# Fitting a minibinder to a DUF2004 domain-containing protein

This site on a DUF2004 domain-containing protein mixes oily methionines and aromatic rings with many acidic side chains. The oily groups favor burial, while the acids favor water. How can a 63-residue minibinder accommodate both?

Target sequence: MSDHADEVTRREHAARQAIKNGFDMEDEESGVAMFVAFHLEELAPDYWQARTGTPRPDPSAVLDVLELHGHWGEDDEMEYFDFTLPGGVTDYVISVHFDAKGKVAEISMES

Starting binder: SEFEREMAQFERFREFLVRWFEARGVEPEEAERRAGRTVRRLMRRYAERYGLLEEYRRYFKPR

This is the structural model for those sequences.
């Protein structure tokens, strides 16, 4: 396992933790909250049943089914980590931006 | 066109955001402004990602 592969793994974990720790459905400025709320409204109950075990999951359960779509940018392609819903059902992502020190700097909803 | 189809999908998201902001106590006119800014940012980034900035500029040009 290379030092780069280890750092990618660490950043994916840190990104998932940051998404979860900053999650607040009452924050009108939160891209994560917007992403979750929109997709709960847009996607069919059958989608959620298959992915979460219930046709109407709690908002936090949506975070648990996110998959890493990719990582890219500067810092050996480790600047941005993009997460989305499985199954190709959306063009939107939750994007986690890492600064030059390898710390999470921003989380946003992107397309 | 594919660009126009994507813009229509962004319009659905804009309509959602207006409701989302209003449900959180944002005044209707401000909810419209915030929803519009958010979606325009997403549309621009989509256009940048796929090399469609000329189409984006035509979509939003004042005349």
């Amino acid at each position: 396992m290379s030092d780069h592969a280890d750092e990618v793994t660490r950043r994916e974990h840190a990104a998932r933790q940051a998404i979860k720790n900053g999650f607040d459905m009452e924050d009108e400025e939160s891209g994560v909250a917007m992403f979750v709320a929109f997709h709960l409204e847009e996607l069919a109950p059958d989608y959620w049943q298959a992915r979460t075990g219930t046709p109407r999951p709690d908002p936090s359960a949506v975070l648990d089914v996110l998959e890493l779509h990719g990582h890219w940018g500067e810092d050996d392609e480790m600047e941005y980590f993009d997460f989305t819903l499985p199954g190709g059902v959306t063009d939107y992502v939750i994007s986690v931006h890492f600064d030059a020190k390898g710390k999470v700097a921003e989380i946003s909803m992107e397309s | 066109s594919e660009f126009e189809r994507e813009m229509a999908q962004f319009e659905r998201f804009r309509e959602f955001l207006v409701r989302w902001f209003e449900a959180r106590g944002v005044e209707p006119e401000e909810a419209e402004r915030r929803a519009g800014r958010t979606v325009r940012r997403l549309m621009r980034r989509y256009a940048e990602r796929y090399g469609l900035l000329e189409e984006y500029r035509r979509y939003f040009k004042p005349r």

Every structure here is a computed prediction, and every outcome is calculated at its interface rather than measured. Each variant makes one replacement in the best design so far and is compared with it.

## F to L at position 10

Can leucine stand in for this ring on the binder's first helix?

Result: The prediction is about level. Leucine loses phenylalanine's contact with target S111 but still rests against Y92, which may be the contact that matters.

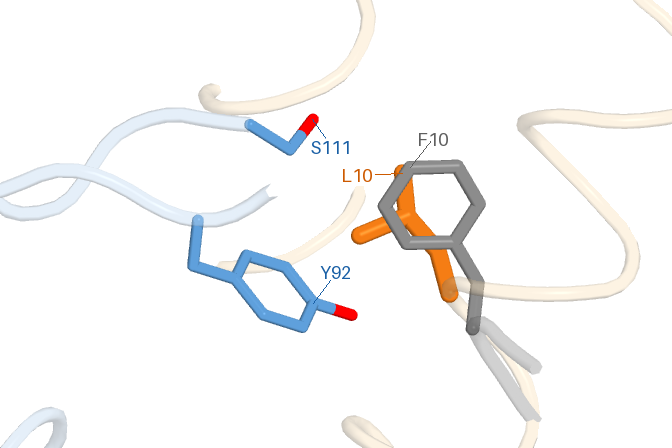
F to L at position 10 near target Y92 and S111, with the old side chain gray, the new one orange and target residues blue. Only one of the repeated predictions is pictured each time, with dashes for its possible hydrogen bonds; the text counts only contacts that most of the models share.

## F to Y at position 16

What does adding a hydroxyl to this first-helix ring do?

Result: It is predicted to destabilize the complex. Tyrosine keeps the contacts with target A37, F38 and E41 and adds a hydrogen bond to the A37 backbone. That bond may not repay the cost of taking the hydroxyl out of water. Binder L42 also loses contact with target E110.

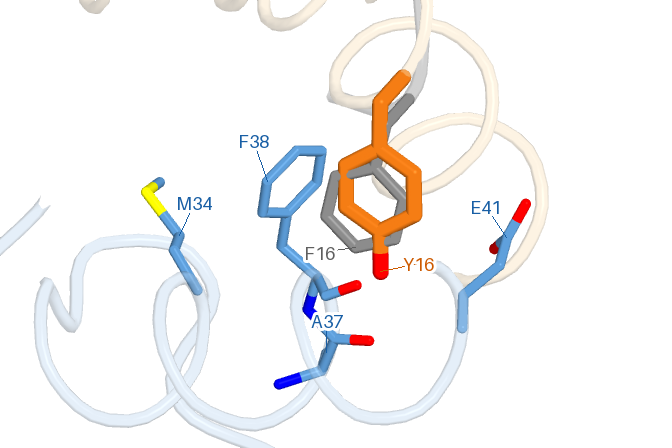
F to Y at position 16, beside target A37, F38 and E41.

## L to K at position 17

How does a positive charge fare at this first-helix position?

Result: The predicted outcome hardly moves. Lysine's long hydrocarbon stem meets target M34 as leucine does, and it adds a hydrogen bond to the E28 backbone. Contacts lost by binder W20 and R24 may offset that gain.

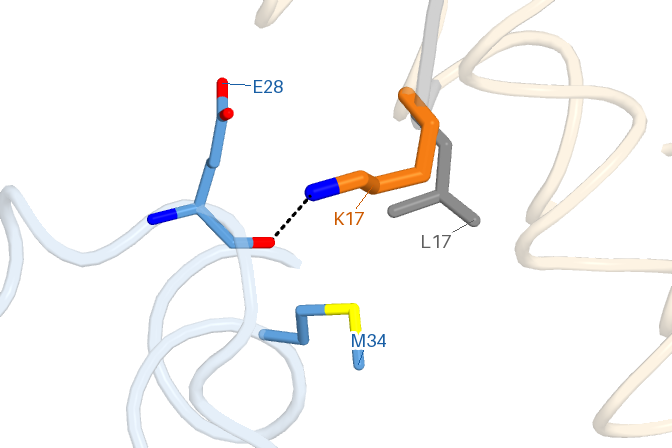
L to K at position 17, with target E28 and M34.

## R to W at position 24

Does tryptophan suit this spot late in the first helix?

Result: The variant comes out behind in the prediction. Arginine touches target E28 and hydrogen-bonds to the M25 backbone. Tryptophan trades that bond for contact along M25, E26 and E28, apparently a poor exchange.

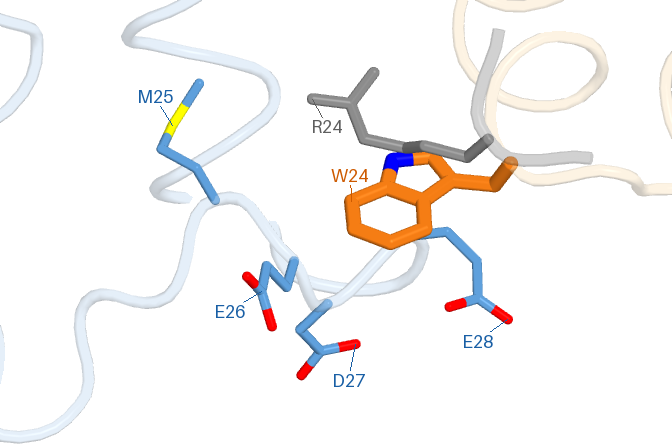
R to W at position 24, against target M25 through E28.

## L to N at position 42

What about a polar side chain of similar size on the binder's second helix?

Result: Asparagine is predicted to destabilize the complex. Leucine lies against target E110 and hydrogen-bonds through its backbone to S111, whereas asparagine only grazes M109 and S111. Binder R41 also loses its salt bridge to target E110, suggesting that leucine helps seat this helix.

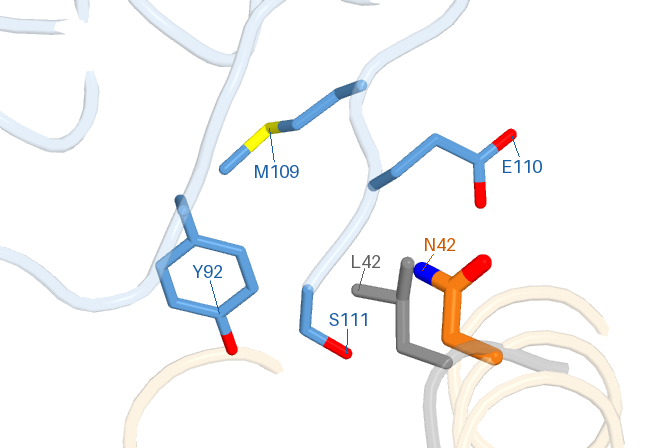
L to N at position 42, near target M109, E110 and S111.

## F to I at position 16

Can a branched hydrophobic side chain replace this ring?

Result: Isoleucine comes out behind in the prediction. It still meets target A37, F38 and E41, but the binder shifts. Binder F13 and W20 gain contacts while F10 leaves target Y92 and S111, so the ring's shape may help position the whole helix.

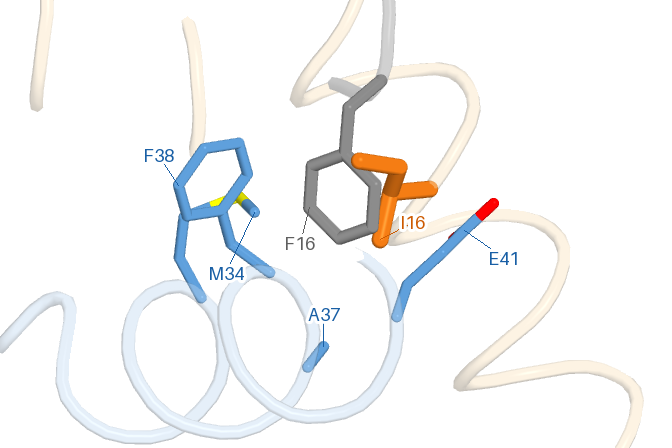
F to I at position 16, beside target A37, F38 and E41.

## F to N at position 13

What happens when this first-helix ring becomes a small amide?

Result: The replacement is predicted to destabilize the complex severely. Phenylalanine nestles among target F38, Y92 and M109. With asparagine, the binder cannot be placed reliably, probably because a short polar group cannot fill that hydrophobic patch.

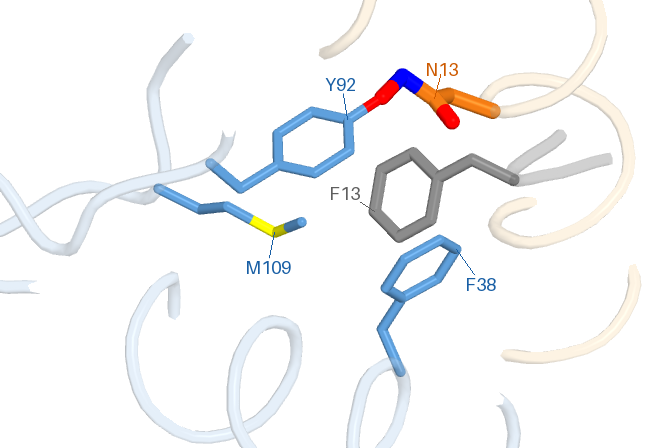
F to N at position 13, with target F38, Y92 and M109.

## R to L at position 24

How does a compact hydrophobic side chain compare with arginine?

Result: The two are roughly tied in the prediction. Leucine gives up the bond to target M25 but touches E26 and E28, and binder V26 also reaches target E28. The added packing may balance the loss.

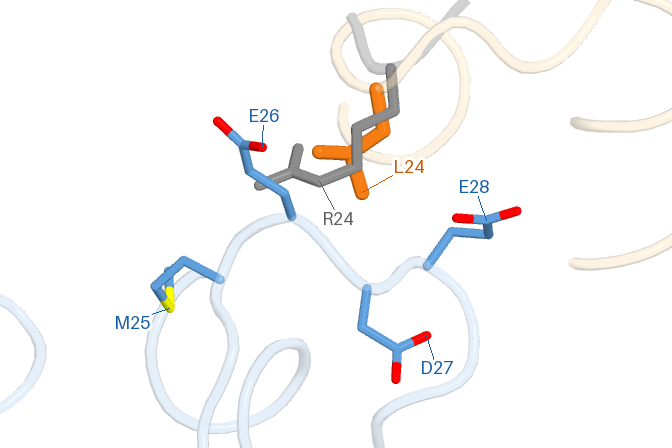
R to L at position 24, alongside target M25 through E28.

## R to M at position 24

Does flexible methionine change the picture?

Result: Predicted stability stays about the same. Methionine lies along target E26, D27 and E28, again exchanging the M25 hydrogen bond for packing on this loop.

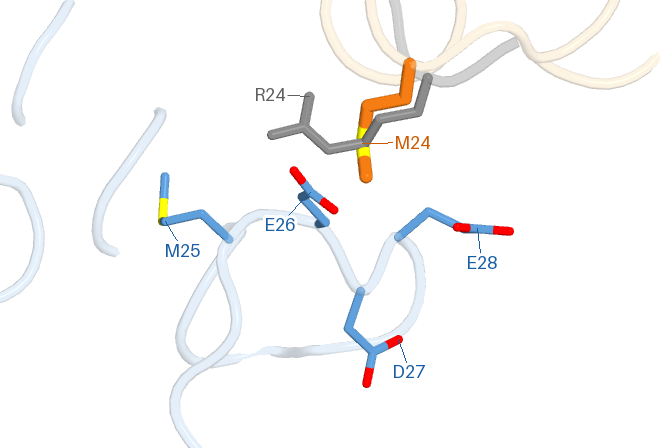
R to M at position 24, near target M25 through E28.

## L to R at position 42

What happens when this second-helix leucine becomes arginine?

Result: The variant falls far behind in the prediction. Leucine rests against target E110 and hydrogen-bonds through its backbone to S111. With arginine, no reliable binding arrangement emerges, so there are no new contacts to inspect. A long, charged side chain may not fit here, even beside an acid.

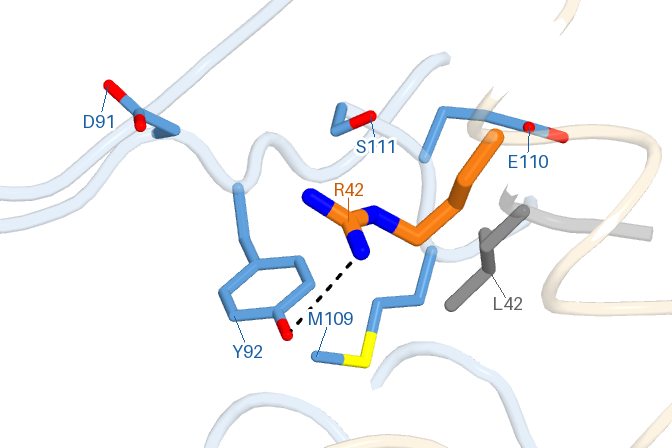
L to R at position 42, near target D91, Y92, M109, E110 and S111.

## R to N at position 45

What follows from shortening and neutralizing this second-helix side chain?

Result: The variant comes out neither ahead nor behind in the prediction. Arginine's salt bridge to target E110 gives way to a glancing contact. Binder R41 pairs with the same glutamate, perhaps making a second bridge dispensable.

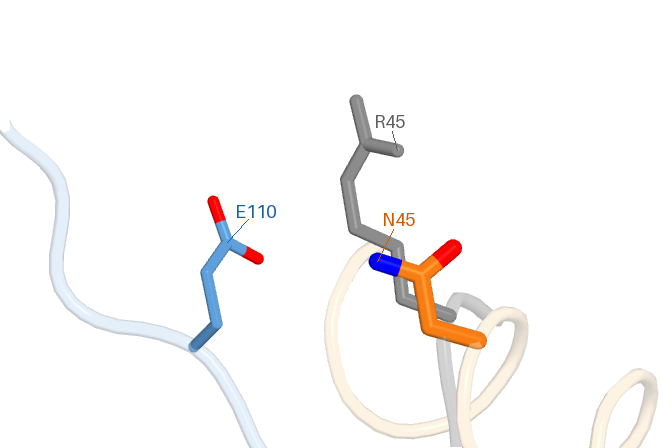
R to N at position 45, facing target E110.

## R to F at position 24

How does a single aromatic ring do here?

Result: Phenylalanine is predicted to stabilize the complex, and it is carried forward. It loses the bond to target M25 and covers E26, D27 and E28. Methionine touches the same residues, so contacts alone do not explain the gain. A flat ring smaller than tryptophan's may fit the loop more closely.

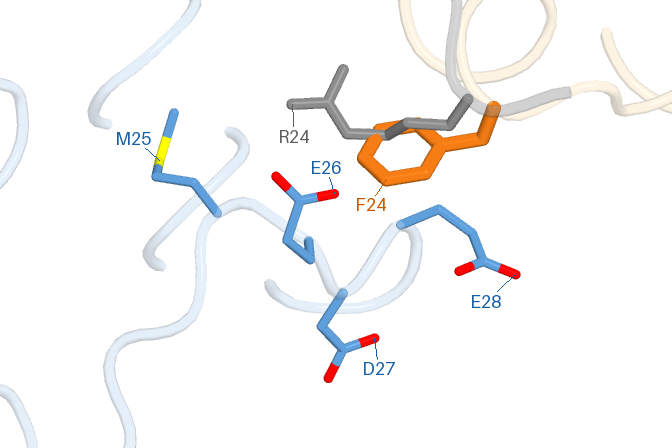
R to F at position 24, against target M25 through E28.

## E to K at position 6

What does reversing a charge early in the first helix do?

Result: Lysine comes out ahead in the prediction and joins F24 in the best design so far. Glutamate sits near target D91, another negative charge. Lysine turns that likely repulsion into a salt bridge and hydrogen-bonds to target S111, apparently outweighing the bonds to S111 lost by binder L42 and R49.

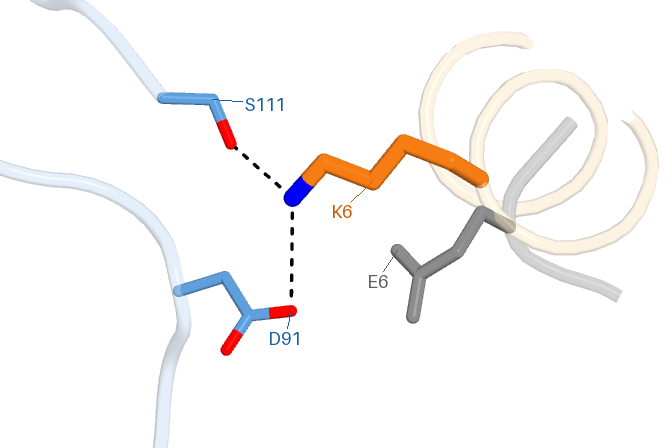
E to K at position 6, with target D91 and S111.

## R to H at position 49

Can histidine take over from this second-helix arginine?

Result: The replacement is predicted to destabilize the complex. Arginine leans on target W72 and forms a salt bridge with D82. Histidine makes no lasting target contact, plausibly because it is shorter and mostly uncharged.

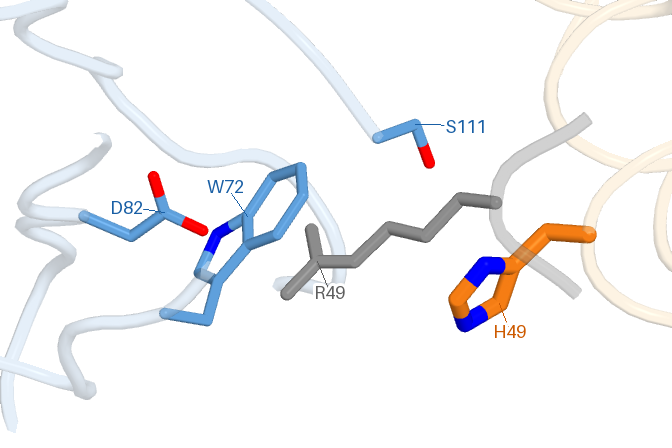
R to H at position 49, near target W72, D82 and S111.

## K to Y at position 6

How does tyrosine compare with the newly adopted lysine?

Result: It comes out far behind in the prediction. The salt bridge to target D91 and the hydrogen bond to S111 disappear, leaving only a brush with D91. A new contact between binder R45 and target W72 does not appear to compensate.

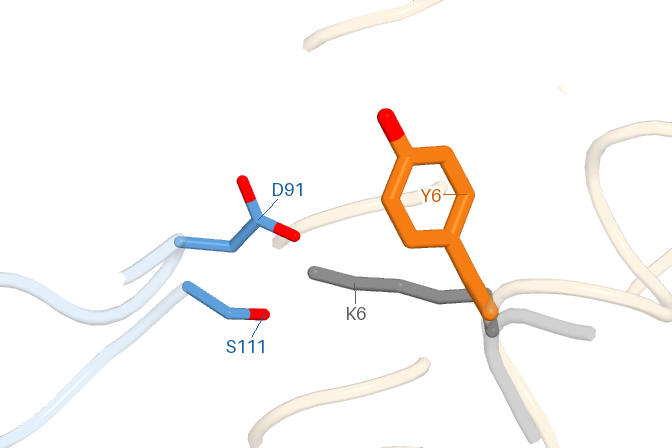
K to Y at position 6, with target D91 and S111.

## L to R at position 42, with K6 and F24

How does this arginine fare now that positions 6 and 24 have changed?

Result: It is again predicted to destabilize the complex greatly. Arginine hydrogen-bonds to the target's M109 backbone but loses leucine's packing against E110. Binder R34 also loses its bridge to target E29, while binder R5 and Q9 gain contacts. Together with the asparagine outcome, this suggests a need for compact nonpolar packing.

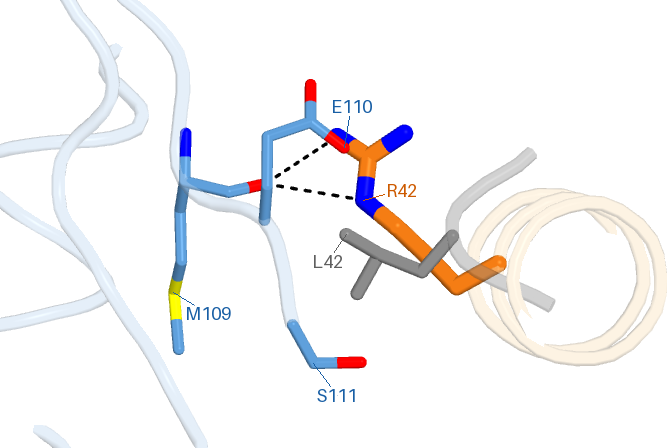
L to R at position 42, beside target M109, E110 and S111.

## F to S at position 10

Can small, polar serine replace this ring?

Result: Serine comes out behind in the prediction. It loses target S111 and scarcely reaches Y92, although binder R5 gains a salt bridge to target D91. Since leucine is tolerated, hydrophobic bulk seems more important here than aromaticity.

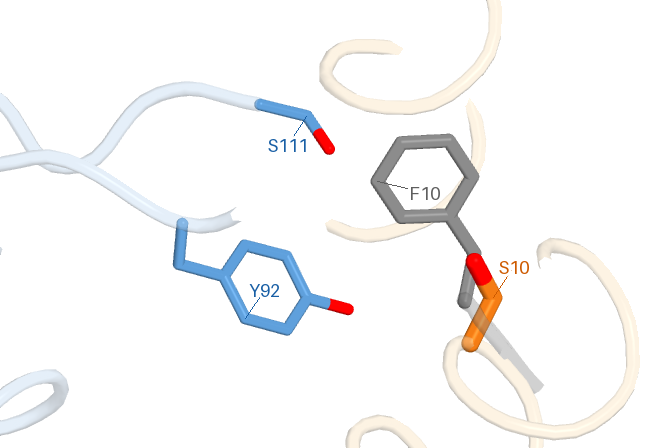
F to S at position 10, with target Y92 and S111.

## R to K at position 12

Does the choice of positive side chain matter at this first-helix position?

Result: The prediction is essentially unchanged. Arginine only skims target E42 in the best design so far, while lysine forms a salt bridge with it. Competition from water may leave that bridge worth little.

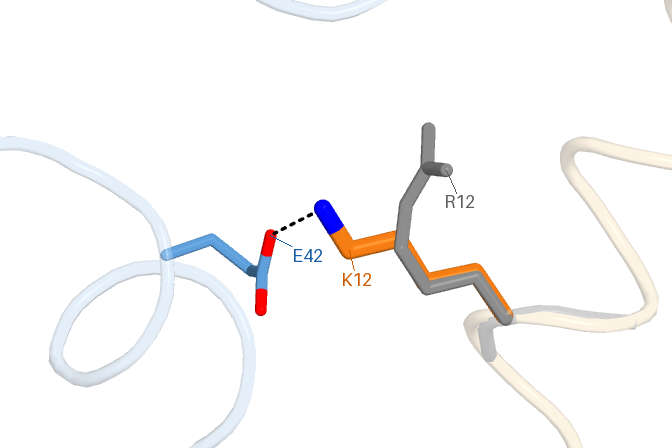
R to K at position 12, facing target E42.

## L to G at position 17

What if this side chain is removed altogether?

Result: The variant is about even in the prediction and is not kept. Position 17 and binder F21 both lose contact with target M34. New contacts from binder R5 to target D91 and binder Q9 to target Y92 may compensate.

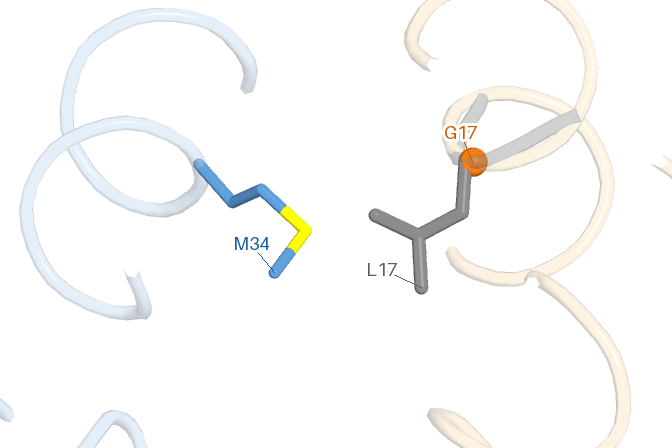
L to G at position 17, near target M34.

## The best design

The overall best combines R to F at position 24 with E to K at position 6. It comes out far ahead of the start in the prediction, with a confidently modelled interface.

Final binder: SEFERKMAQFERFREFLVRWFEAFGVEPEEAERRAGRTVRRLMRRYAERYGLLEEYRRYFKPR

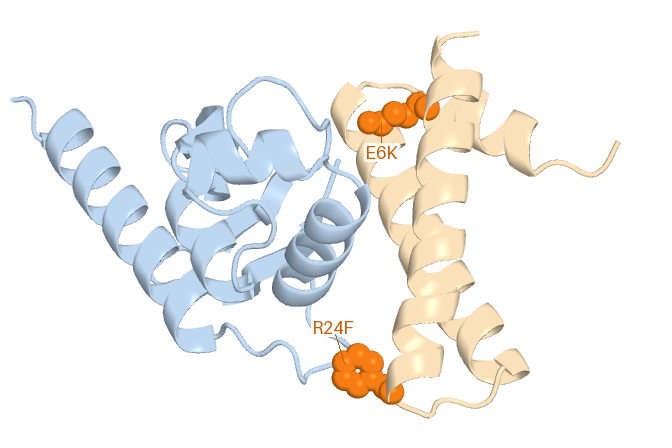
The final complex, with the target pale blue, the binder pale orange and the changed side chains K6 and F24 as orange spheres.

## What this target wants

The predictions favor a hydrophobic face on the first helix: binder F13 among target F38, Y92 and M109, binder F16 against target A37 and F38, and phenylalanine or leucine at position 10. Phenylalanine is the best option tried at position 24. Binder W20 and F21 cover target M34, though neither is varied.

Around that face, they favor positive charges with specific partners, binder K6 with target D91 and binder R49 with target D82, plus leucine at position 42. Positions 12, 17 and 45 tolerate the replacements tried.

They disfavor small polar residues at positions 10 and 13, asparagine or arginine at 42, tyrosine or isoleucine at 16, tryptophan at 24, histidine at 49, and glutamate or tyrosine at 6. An extra hydrogen bond or salt bridge does not by itself ensure a more stable predicted complex.